# Minibinder design against a DUF4177 domain-containing protein

The target was a DUF4177 domain-containing protein from Geodermatophilaceae.

Target sequence: MPTWEYASVITANDAESQRAGVSVKLPGGQSERQQGDTSSVLNKLGSEGWELVSYHSSGSGSWGFEQFWLKRQTGA

Starting binder: DEEIERVFDVLFELANKVENHEFKDALNLIKDEVEELKEEGSSKEAKRMLKEGAISIYEMMKQYGAPEEILEKLKKFIEEEL

Predicted starting complex, target first:
């Protein structure tokens, strides 16, 4: 049976200032802010074998938040 | 400044009581932008952004069904301290 590990990507976007940030949490690691926009972060993770498995958005007012969950097969 | 730091201390304390790392991660992203504005000399905008961030985190927690006690403390903090 294949086993899986999971990563998450959290984005925060302030519509009023247009400032935004992207954070990644890898298995066993701390959350780390990333450089670049959401697409570039997701594509980088994809090149490392991560597959997007769920998306959720939330928040209201000026800040919006998005959460992406990705999986990658562990081991061969 | 120390006022902004104390506000984040309260916000992180409340977020840490909710079993969902998303709130802390969102707060860290907001904190980074607030601190960047402070370093640029835009302290007024940094404080406004912090307040808007706290309000948005409250709505995010409410949507996820965070404990009512935490929601009430956060709402009161926003209304009375921010």

None of these binders was made or assayed, so every structure and binding effect here is a prediction.

## The middle of helix 2

The first mutant changed L to A at position 29 and I to P at position 30. Binder L29 had rested against target I10, T11, A12, G21, V22, S23 and R33, and binder I30 against target W63 and F65. By the model, the mutant was far less likely to bind than the starting design, and it had no reliable placement on the target. Alanine may have left the patch underfilled and proline may have disrupted the helix, but their effects were not separated.

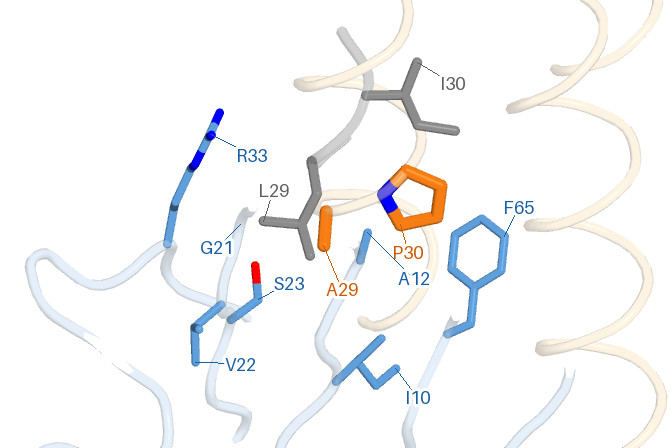
L to A at position 29 and I to P at position 30, with old side chains gray, new ones orange, and target residues including I10, A12 and F65 blue. The close-ups each come from a single predicted structure, whose polar contacts are dashed; some don't hold up in repeat predictions, and the text doesn't count them.

L to M at position 29 altered that same leucine alone. Predicted binding was much weaker. Methionine kept the strand contacts but missed target R33, while binder D32, S56 and I57 each lost an interaction. The site probably suited leucine's branched shape better than a longer, flexible chain.

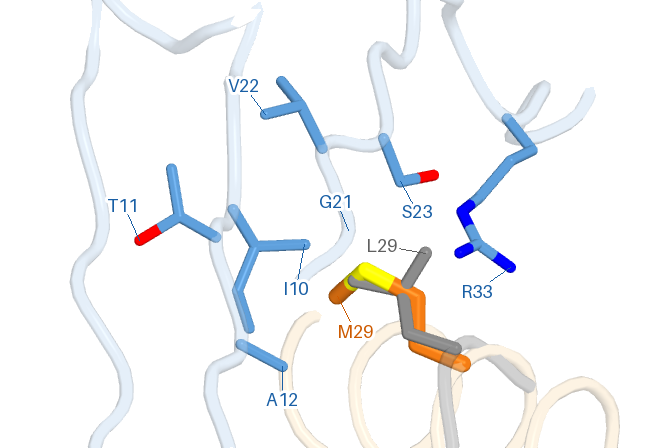
L to M at position 29, beside target I10, A12, G21, S23 and R33.

## Helix 3 and the polar rim

D to Y at position 25 was paired with E to L at position 59. Binder D25 had touched target I10 and hydrogen-bonded to target S31, and binder E59 had lain against target S60. The model rated this mutant far less likely to bind. It gave no trustworthy complex, though placing hydrophobic groups beside these serines may have been costly.

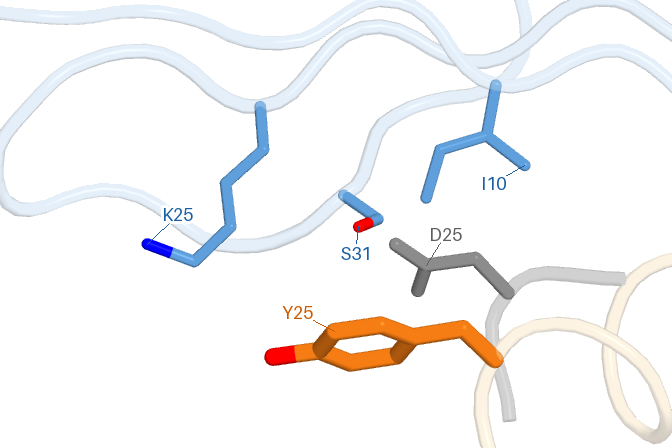
D to Y at position 25, near target I10, K25 and S31.

Another mutant combined D to N at position 25, the partner of target S31, with M to E at position 49, where methionine had leaned on target W63. It was also far less likely to bind, by the model, and its placement was uncertain. Possibly an acid was unwelcome near target D14 and E16, though losing the charge at binder position 25 could also have mattered.

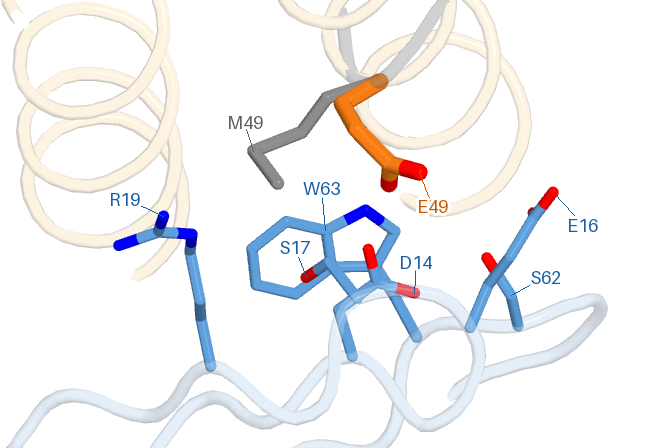
M to E at position 49, near target D14, E16, R19 and W63.

E to D at position 59 shortened the side chain lying against target S60. This mutant was predicted to bind more tightly and replaced the starting design as the incumbent. D59 added a hydrogen bond to S60, binder E52 reached target S62, and binder S56 lost its bond to the S60 backbone. The shorter acid may have met the serine at a better distance in this setting.

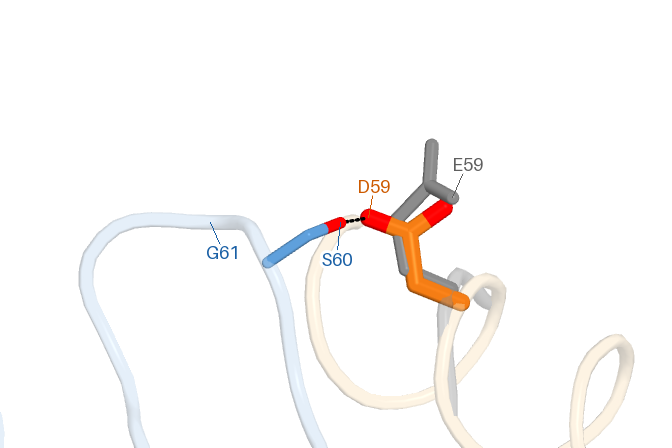
E to D at position 59, beside target S60 and G61.

M to Q at position 49 came with G to I at position 53. Binder M49 had rested on target W63 and shared a backbone hydrogen bond with it, while G53 had only grazed it. The pair was predicted to bind much more weakly than the incumbent. Q49 hydrogen-bonded to target D14 and W63, I53 pressed against W63, and binder E52 left target S62. The new bonds may not have repaid the loss of methionine's packing, or isoleucine may have crowded the tryptophan.

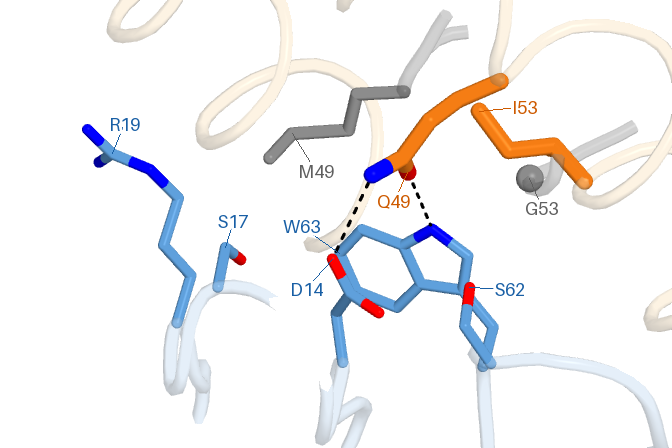
M to Q at position 49 and G to I at position 53, around target D14, S62 and W63.

## The face of the target's sheet

The next mutant carried L to V at position 29, over the strand patch around target A12, and D to E at position 59, the hydrogen-bond partner of target S60. Modelled binding was far weaker. Valine reached only target A12 and G21, and glutamate lost the bond to S60. Valine was probably too short, and it is a poorer helix former than leucine, although its effect was not isolated.

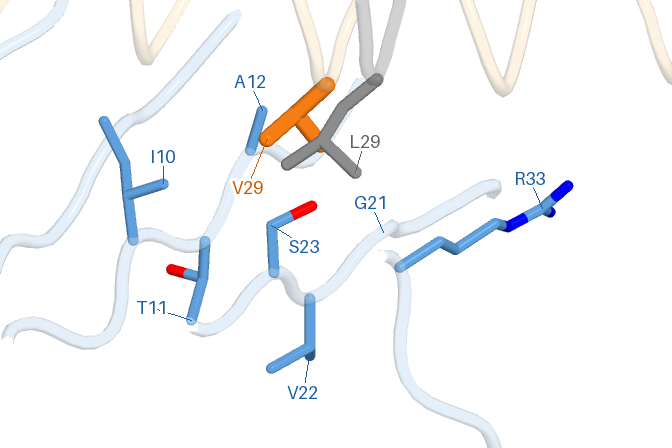
L to V at position 29, facing target I10, A12, G21 and S23.

A to Q at position 26 and L to R at position 29 replaced the residues touching target F65 and the strand patch, respectively. Binding became far less likely, by the model, and no dependable arrangement emerged. Burying polar or charged groups on this largely nonpolar surface was a plausible cause.

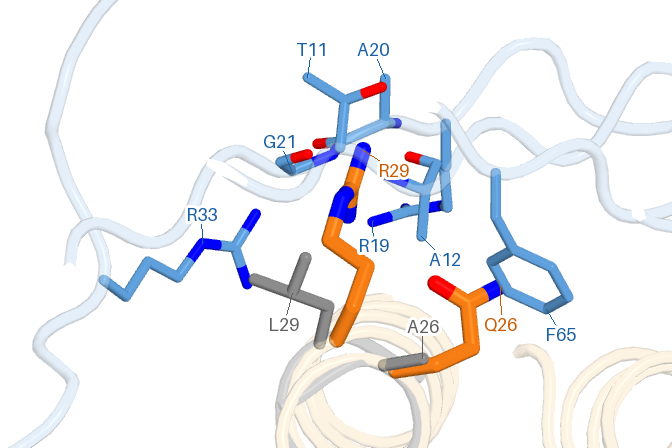
A to Q at position 26 and L to R at position 29, overlaid on the earlier design's pose near target A12, R19, R33 and F65.

## Along helix 3

S to A at position 56 removed a hydroxyl from a residue that had touched target W63 and F65 and hydrogen-bonded to the W63 backbone. The prediction was tighter binding, and this mutant became the incumbent. A56 kept only the F65 contact, while binder E52 gained a hydrogen bond to target S62 but approached the acidic target D14 and E16. These mixed contacts did not explain the gain; alanine's preference for helices may have contributed.

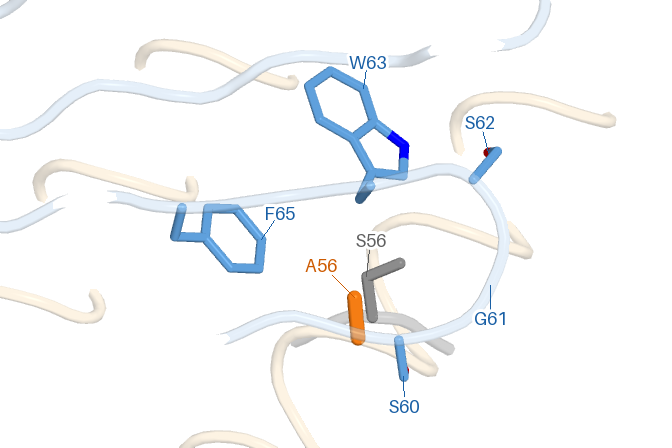
S to A at position 56, near target S60, W63 and F65.

D to E at position 59 was then made alone, lengthening the acid bonded to target S60. Predicted binding was about the same, and the incumbent kept D59. Glutamate touched S60 without the hydrogen bond, suggesting that aspartate's earlier advantage depended on its surroundings.

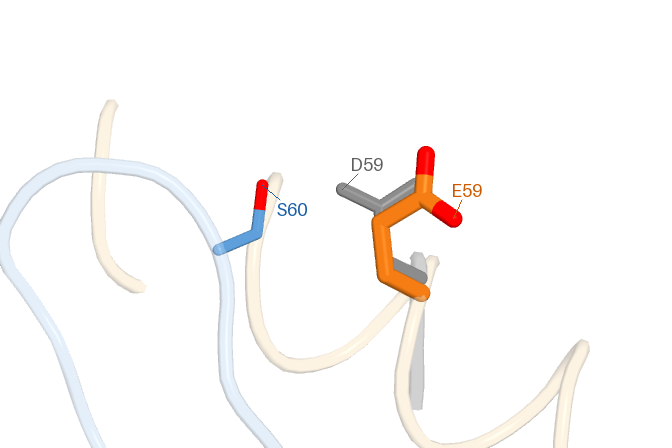
D to E at position 59, beside target S60.

Q to V at position 63 replaced a residue that had only brushed target H56 and S58. The mutant was about as likely to bind, by the model, and was not kept. Valine made no lasting contact, though binder Y64 gained a hydrogen bond to target Q67. The position seemed too peripheral to matter much.

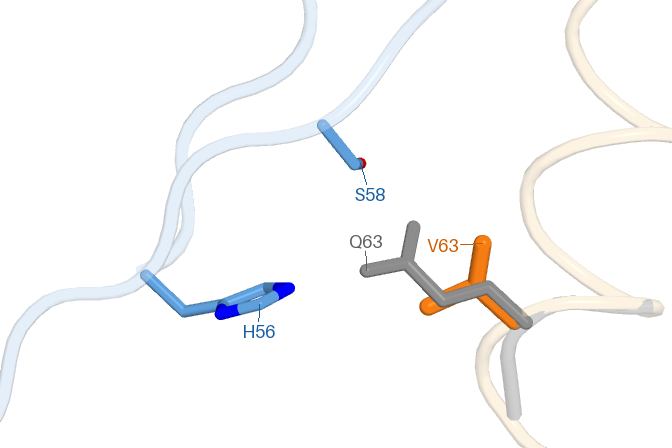
Q to V at position 63, near target H56 and S58.

R to A at position 48 truncated an arginine that had formed salt bridges with target D14 and E16 and a hydrogen bond with target S62. The mutant was predicted to bind more weakly, so R48 stayed. Alanine had no stable contact, and the lost charge pairing with this acidic patch was the likely cost.

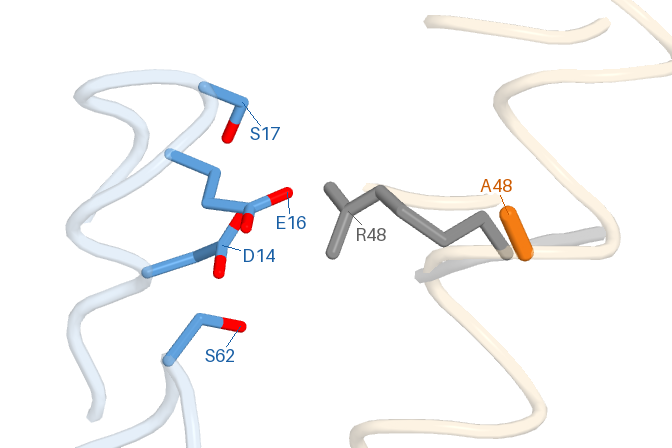
R to A at position 48, near target D14, E16 and S62.

## Around target R19

E to L at position 33 was combined with L to T at position 37. Binder E33 had formed salt bridges with target R19 and R33, and both old residues had lain against R19. Predicted to bind more tightly, this mutant became the incumbent. L33 touched target R19, A20 and W63, T37 hydrogen-bonded to R19, and binder E36 picked up a salt bridge to target R33. Together, the changes probably extended the nonpolar contact while leaving both arginines with polar partners.

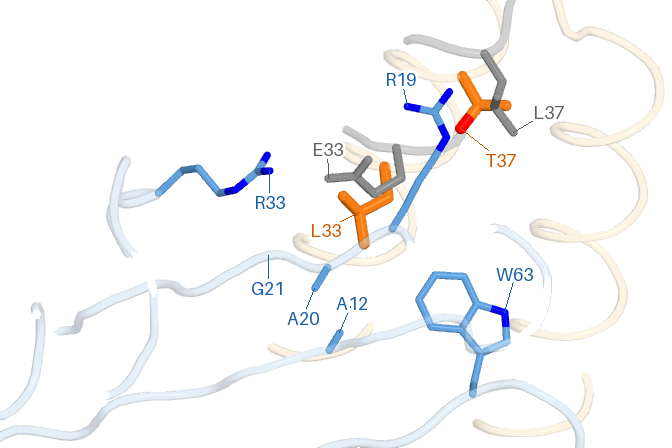
E to L at position 33 and L to T at position 37, around target R19, A20, R33 and W63.

## Around target F65 and Q67

E to L at position 22 came with I to E at position 55. Binder E22 had touched target Q67, and I55 had skimmed target S60. Modelled binding was essentially unchanged, and neither change was kept. L22 added contact with target I10, while E55 stayed at the margin. Both sites appeared tolerant, unless opposing effects cancelled.

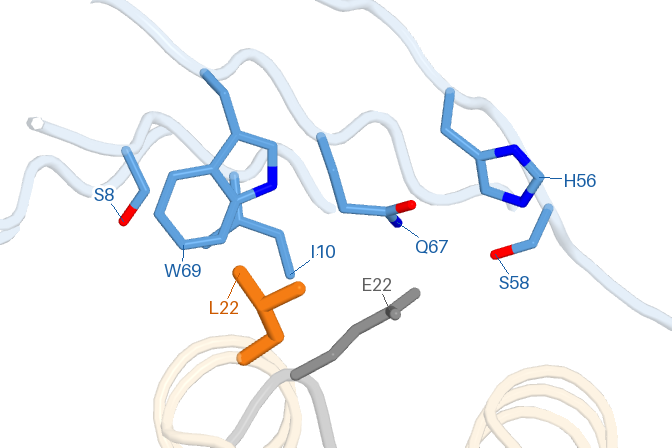
E to L at position 22, near target I10, Q67 and W69.

M to L at position 60 altered a residue resting on target F65. The model found this mutant about as likely to bind, and the incumbent stood. Leucine lost F65 and only grazed target S58, but gains elsewhere, including binder A56 against target W63, may have compensated.

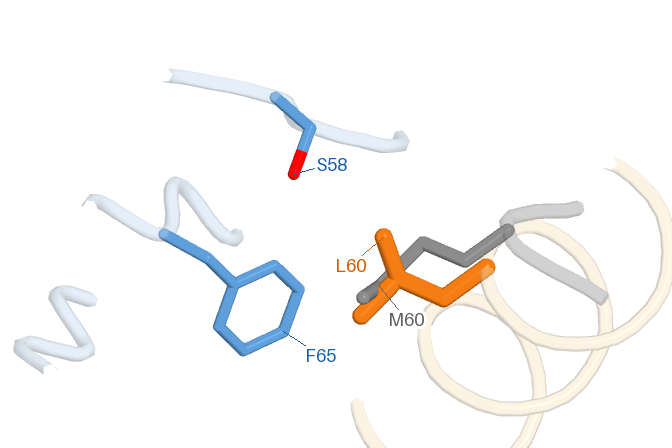
M to L at position 60, near target S58 and F65.

A to I at position 26 was then paired with M to L at position 60; both old residues had touched target F65. The mutant was predicted to bind more tightly, and both changes were kept. I26 and L60 each lay against F65, and binder D25 gained a salt bridge to target K25. Since L60 alone had been neutral, the gain probably came from isoleucine covering the ring more fully, alone or together with L60.

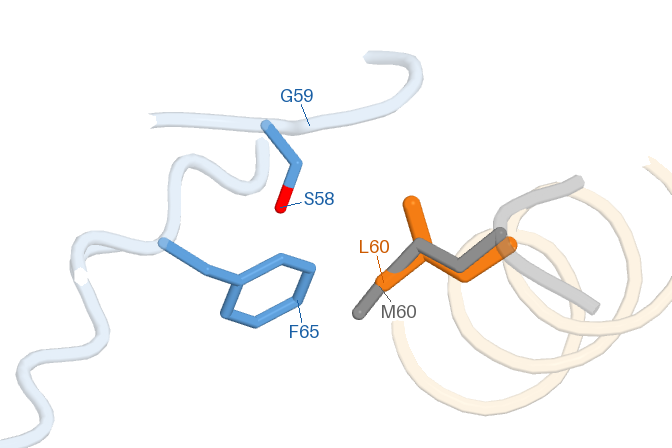
M to L at position 60, beside target S58, G59 and F65.

## The whole interface

That mutant was the best design overall and was predicted to bind far more tightly than the start, with a confidently modelled interface. Its new residues were I26, L33, T37, A56, D59 and L60.

Final binder: DEEIERVFDVLFELANKVENHEFKDILNLIKDLVEETKEEGSSKEAKRMLKEGAIAIYDLMKQYGAPEEILEKLKKFIEEEL

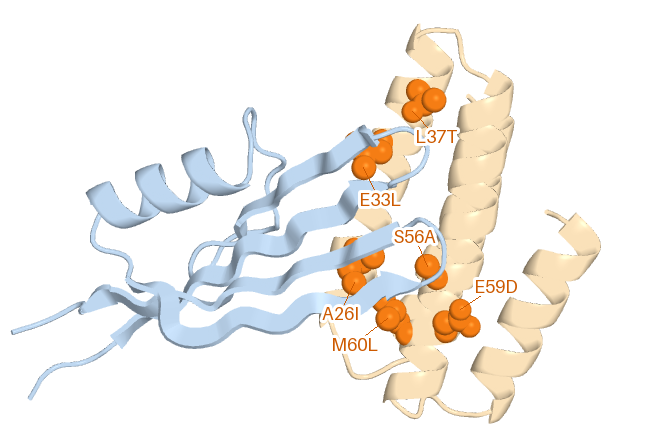
The final complex, with the target pale blue, the binder pale orange, and side chains that differ from the start as orange spheres.

The predictions favored a closely fitted nonpolar center: leucine at binder position 29 on the strand patch, with I26, I30, L33, M49 and A56 around target W63 and F65. Binder position 60 accepted methionine or leucine. At the rim, they favored a positive side chain at binder position 48 facing target D14 and E16, and acidic or hydrogen-bonding binder residues (D25, D32, E36, T37 and E40) facing target K25, R19 and R33. Aspartate at binder position 59 matched or beat glutamate, depending on context.

The predictions disfavored every mutant that replaced L29, even with methionine. Proline at binder position 30, polar residues at 26 or 49, bulk at 53, leucine at 59 and loss of D25 also accompanied much weaker predicted binding, although each was seen only alongside another change.